# Mutating a minibinder against a histidine phosphatase family protein

The target is a histidine phosphatase family protein from Rhodobacterales.

Target sequence: MTKRLILMRHAESGWKGSEVDDHDRCLTQQGVSDAHAGGAWLAKKAHLPDVALVSTSRRTRETLTAAQENMPDCAVGFLPELYLGSPGRLLSVLQQRSENTVMMIAHNPGIAALAAGLLAGRFPHPQFRTYPSGAISVIDFDLTSWSDIQPASGLATDFVIPSEF

Starting binder: DEDDLEELRRLLLQLYKDFKEWYPEVRGKRKGDGSEPPEELLENSKRQLYDEFAAASGDPEEAEEFLREMNAYSQ

This is the structural model for those sequences.
Amino acid sequence: MTKRLILMRHAESGWKGSEVDDHDRCLTQQGVSDAHAGGAWLAKKAHLPDVALVSTSRRTRETLTAAQENMPDCAVGFLPELYLGSPGRLLSVLQQRSENTVMMIAHNPGIAALAAGLLAGRFPHPQFRTYPSGAISVIDFDLTSWSDIQPASGLATDFVIPSEF
Amino acid sequence: DEDDLEELRRLLLQLYKDFKEWYPEVRGKRKGDGSEPPEELLENSKRQLYDEFAAASGDPEEAEEFLREMNAYSQ
């Protein structure tokens, strides 16, 4: 049985005026445009999540909002555990899910490390290691349950950065 | 706010420490062909954390000091 993980790093962000904390940093205008195009890319490729699990930060929420303008609605969870979460924390959240296709929108380096740790091989893309803002991985697993997921077991299906949308 | 920036610095440093510990452990459970060396992922992670802190700080001197702190943690 195939399960699919979609890992998206939030789009480009900056400061919202003076003196906002990190949790409240919002997307730049370019970041909004990139997230919008990223959602269109997901729809075009038929990489459509059953659920999106999203860090509570402003920039990850705005990434979801922009991407969803071009995607069918799905269930959404806003999880503080994903905010600047380690790859182990992101993995433990995934392991509790029952949906076949799960999207996570979170932060580096946790999201990049999780993507690398779950692959049986690697994406040949030169930017995979840096996992730039707005980048999306699609990884497939032969699993009955997310709780059975093993490191180095995922099939690298797609990796894309905003300039390639 | 200087207090908010210092809190961010601590959070990002802790994330770097957790990432170092997590990545070798995950890869040690199962080896696959073509696995990326941990050193390159660690350097990429430092660059990414540097960029996050630099964007928040807006001060290159503070960002470089943060990078030096991460480098000092390396073993």

Every structure and outcome here is a computed prediction, with no affinity measurement behind it.

1. P37E scores above the starting binder. Position 37, in the binder's second helix, makes no lasting target contact as proline or glutamate. Elsewhere, binder D1 gains a backbone hydrogen bond to target S18, and binder E52 no longer sits near the like-charged target D22. Glutamate may suit the helix better than proline. This design becomes the template, the best so far, on which further mutations are made.

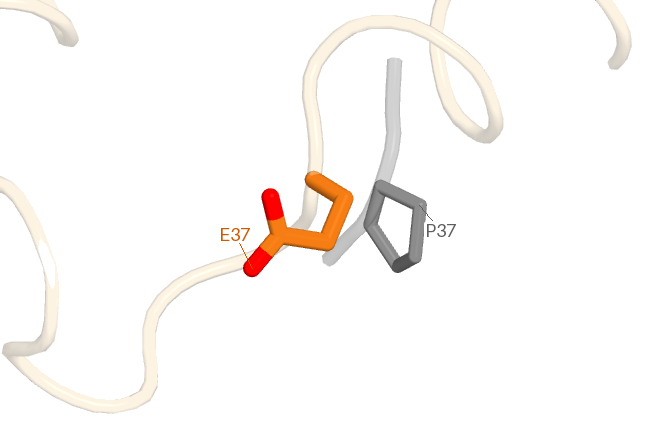
P37E, with no target residue near enough to draw; close-ups show old side chains in gray, new ones in orange and target residues in blue. Dashes in these pictures mark polar contacts in a single prediction; some don't hold up in repeat predictions, and the text doesn't count them.

2. E43R is predicted to strengthen binding and is kept. Neither side chain at this second-helix position engages the target. Binder D1 loses its new hydrogen bond, while binder E52 returns to target D22 and loses a salt bridge to target R9. These shifts look unfavorable, so the contacts leave the gain unexplained.

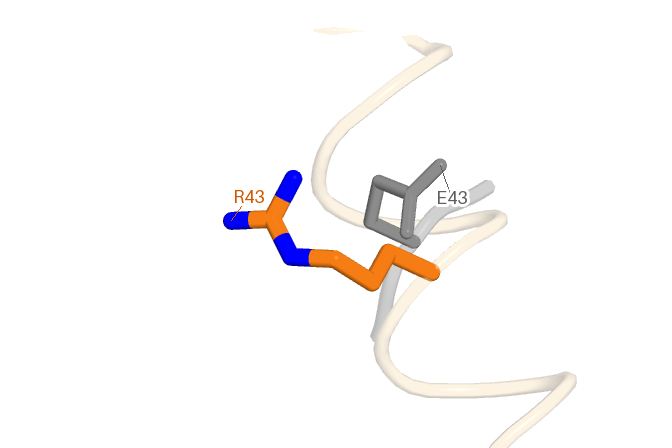
E43R, with no target residue within drawing range.

3. D4E/L12F/A56M scores far below the template and is discarded. In the template, binder D4 lies near the acidic target D21, L12 rests on target L84, and A56 on target W15. The mutant cannot be placed reliably, so its contacts are unknown. All three side chains grow, which suggests crowding, but none can be singled out.

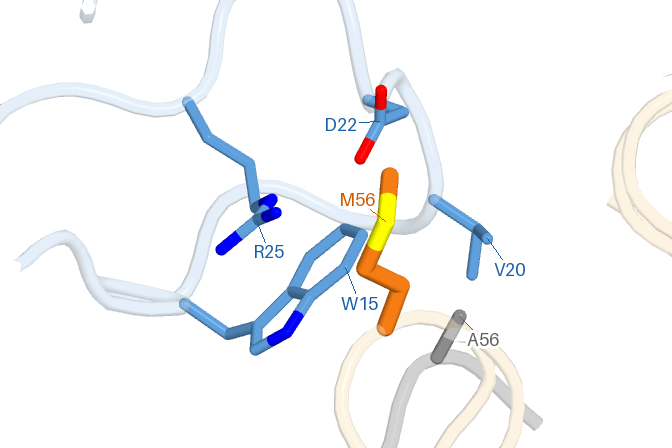
A56M laid onto the earlier design's pose, with target W15, V20, D22 and R25.

4. With F19M/A55E, predicted binding is stronger. In the first helix, F19 lies against target P87 and A113, whereas M19 reaches P87 and P109; flexible methionine may fit better between the prolines. In the second helix, position 55 trades contact with target W15 for a salt bridge to target R25. Either could account for the gain, and both enter the template.

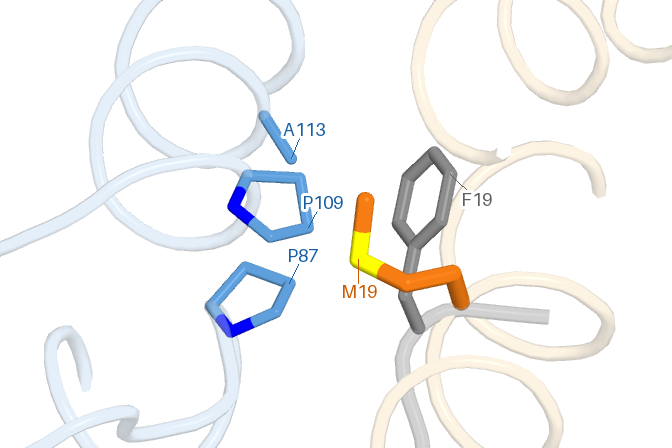
F19M beside target P87, P109 and A113.

5. Q14E/S45H is inferior by the score, and the template stands. Binder position 14 stays clear of the target. S45 only grazes target P109, while the larger histidine presses against P109 and A112. Binder R27 also shifts its hydrogen bonding from the backbone of target A116 to that of G117 and L119. Nothing here clearly explains the decline.

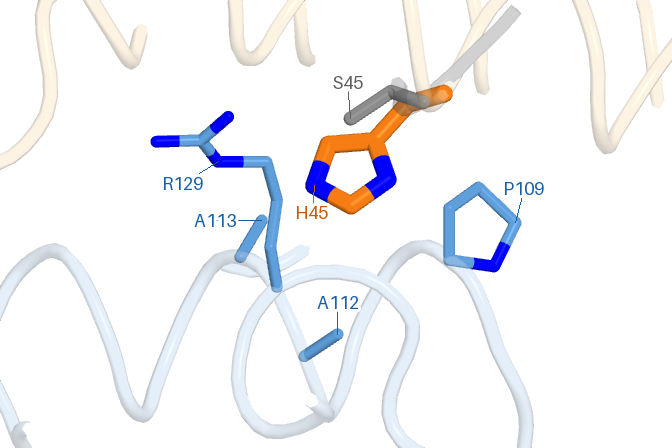
S45H with target P109, A112, A113 and R129.

6. Predicted binding is much weaker for S45M/Q48I/D59W, which is dropped. In the template, binder S45 brushes target P109, loop residue D59 makes no lasting contact, and Q48 touches P109 while hydrogen bonding to the backbone of target R129 and T130. Isoleucine cannot form those side-chain bonds, but with no trustworthy model of the mutant complex, the cause remains open.

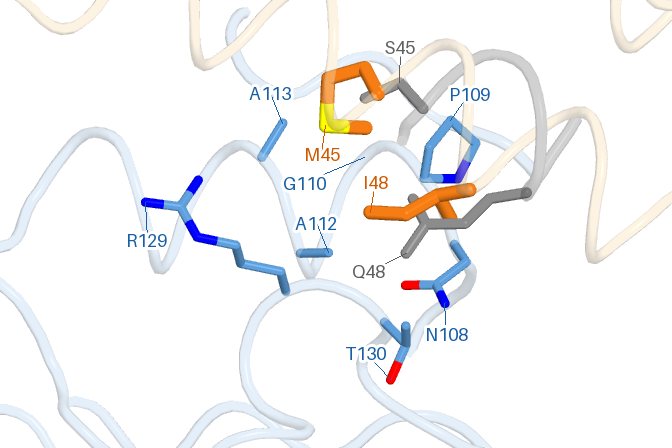
Q48I and S45M near target N108, P109, A112, R129 and T130.

7. P24A/D51E/S74D is superior by the score and becomes the template. The mutations fall one in each helix, and none holds a target contact before or after. Binder K29 gains contact with target P151 and R30 bonds to the backbone of target G121, while W22 and V26 lose some packing. Any benefit is probably indirect, perhaps from more regular helices.

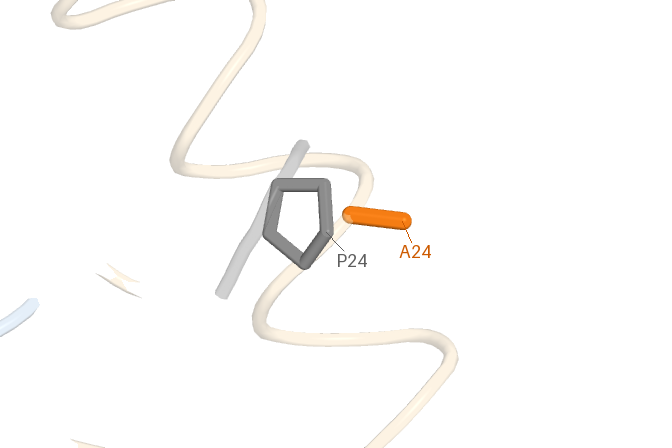
P24A, too far from the target for any of its residues to be drawn.

8. D4A/D33E/S45H scores above the template and replaces it. Binder A4 keeps the contact with target D21 without setting one acid against another. H45 extends the serine's contact with target P109 to A113, and loop position 33 stays out of contact. Charge relief and fuller packing are both plausible contributors. S45H also appeared in design 5, so its value may depend on the mutations around it.

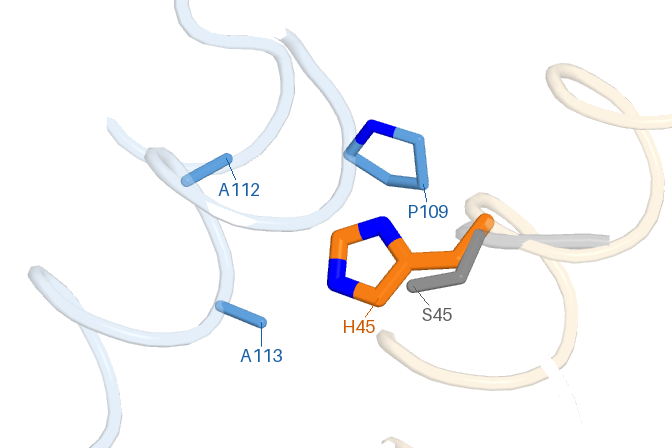
S45H against target P109, A112 and A113.

9. L11Y/E40R/E55A is predicted to weaken binding and is set aside. Binder L11 nestles against target Y83 and L84; tyrosine keeps the L84 packing and hydrogen bonds to both backbones. E55A gives up contact with target W15, and E40R turns a salt bridge with target R129 into a meeting of positive charges. That repulsion is a likely cost, though it is not tested alone.

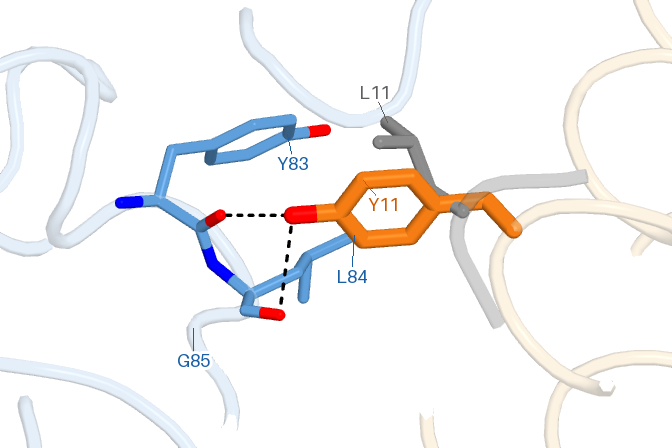
L11Y next to target Y83, L84 and G85.

10. L15M/E25Y/Q48D scores below the template, which stays. Binder M15 retains leucine's contacts with target S86 and P109 and adds L84, G85 and G110. Position 25 touches target P151 either way. The shorter D48 keeps a faint contact with target N108 but loses P109, and binder K29 loses its hydrogen bond to target Q150. Wider packing at one position does not guarantee a higher score.

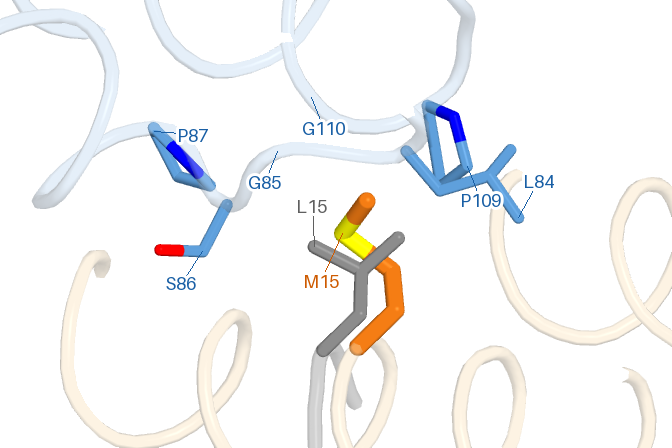
L15M among target L84, G85, S86, P109 and G110.

11. Q14E/L15N/N44M/E52I has stronger predicted binding, and all four mutations are adopted. Binder position 14, previously unengaged, forms a salt bridge with target R89. N15 gives up leucine's contact with target P109, keeps S86 and hydrogen bonds to the backbone of L84. Nearby, binder D18 gains hydrogen bonds to target S86 and the G88 backbone. M44 finds a new contact on target R129, while position 52 still only skims N108 and P109. Polar partners plausibly suit this target loop and the helix start after it, though the credit cannot be divided.

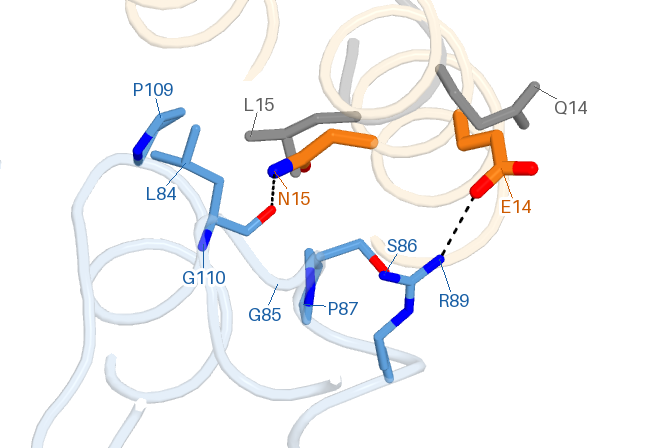
L15N and Q14E with target L84, G85, S86, P87 and R89.

12. E55H scores level with the template and is not kept. Glutamate and histidine both lean on target W15, suggesting that this contact does not need a negative charge.

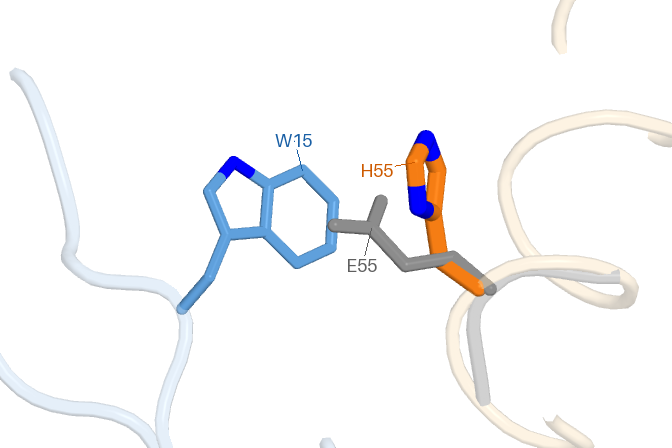
E55H beside target W15.

13. K29E/E55Q leaves predicted binding essentially unchanged, so the template remains. Binder E29 keeps the contact with target P151 but lacks lysine's hydrogen bond to Q150, and Q55 still touches target W15. Unless the effects cancel, that hydrogen bond appears dispensable.

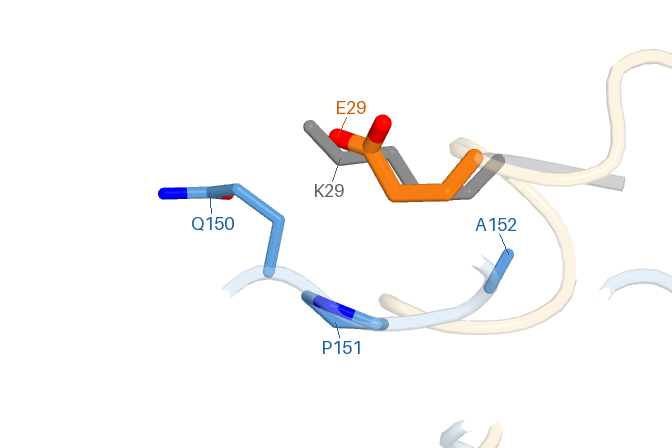
K29E near target Q150, P151 and A152.

14. D18N/M19F/L41D is inferior by the score and is rejected. Binder N18 preserves aspartate's hydrogen bonds to target S86 and G88. F19 keeps target P87 and A113 but loses P109, echoing design 4 in reverse. D41 exchanges leucine's packing on target R129 for a salt bridge. Lost nonpolar contact may outweigh the new charge pair.

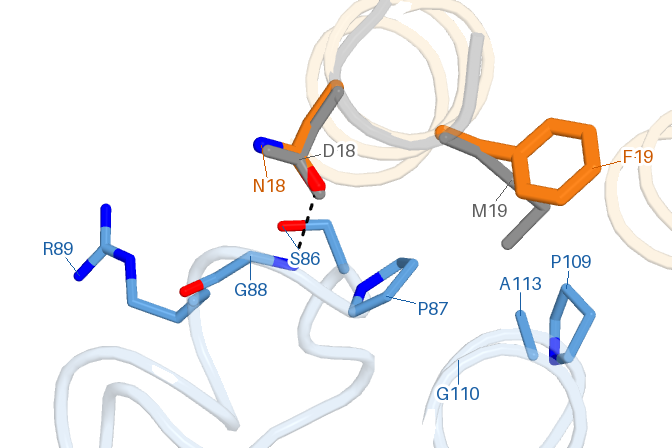
D18N and M19F with target S86, P87, G88, P109 and A113.

15. With A4N/H45M, predicted binding is weaker, and neither mutation is retained. Binder N4 adds a hydrogen bond to target D21, and M45 covers target P109, A112 and A113 just as histidine does. Binder R30 loses its packing on target A120 and G121, but the contacts at the mutated positions offer no clear reason for the drop.

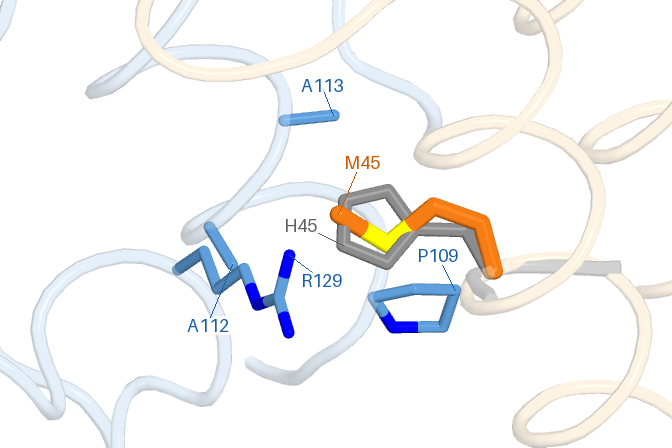
H45M with target P109, A112, A113 and R129.

16. L8Q scores about the same as the template and is not adopted. Binder L8 lightly brushes target D22, Y83 and L84, while glutamine settles against L84. This first-helix position seems to tolerate a polar side chain.

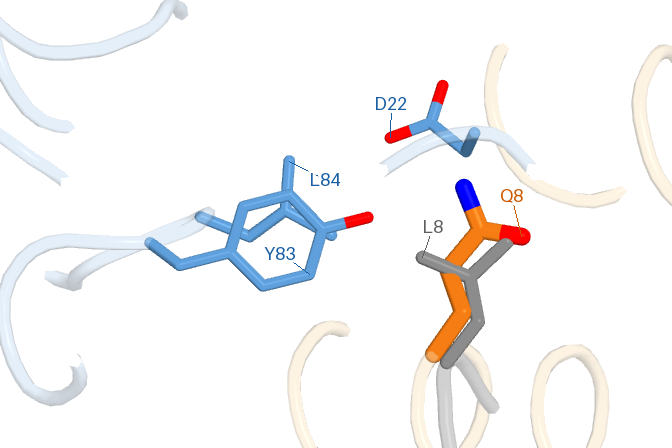
L8Q near target D22, Y83 and L84.

The best design overall is design 11, which scores far above the starting binder and has a confidently predicted interface.

Final binder: DEDALEELRRLLLENYKDMKEWYAEVRGKRKGEGSEEPEELLRMHKRQLYEIFAEASGDPEEAEEFLREMNAYDQ

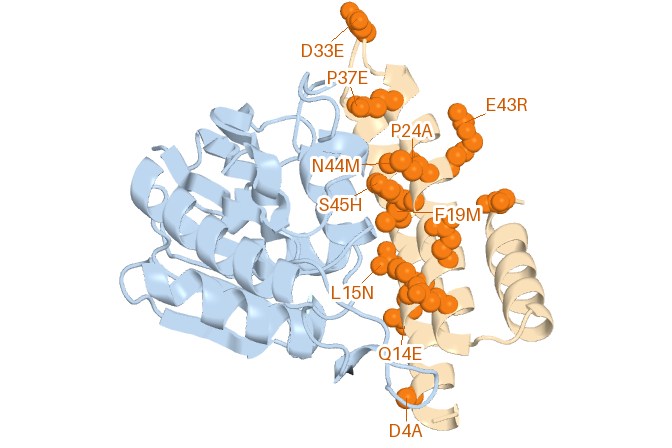
The final complex, with the target in pale blue, the binder in pale orange and side chains that differ from the start as orange spheres.

The predictions favor a nonpolar core bordered by polar partners. Binder W22, never mutated, lies among target P87, L91, A113, L114, G117, L118 and P151. Beside it, the higher-scoring designs use methionine at 19 and histidine at 45 to cover target P109 and A113, helped by Q48 and L49 on P109.

Along target L84 to R89, the favored combination is an acid at binder position 14 and short hydrogen-bonding side chains at 15 and 18. Target R129 is met by an acid at 40, which also pairs with target R122, and by nonpolar side chains at 41 and 44. A small, neutral alanine at 4 suits target D21. Binder positions 8, 29 and 55 appear more forgiving.

The predictions argue against a positive charge facing target R129, enlarging binder positions 4, 12 and 56 together, and combining S45M/Q48I/D59W. Most of these preferences come from grouped mutations, so they are firmer for the combinations than for any single residue.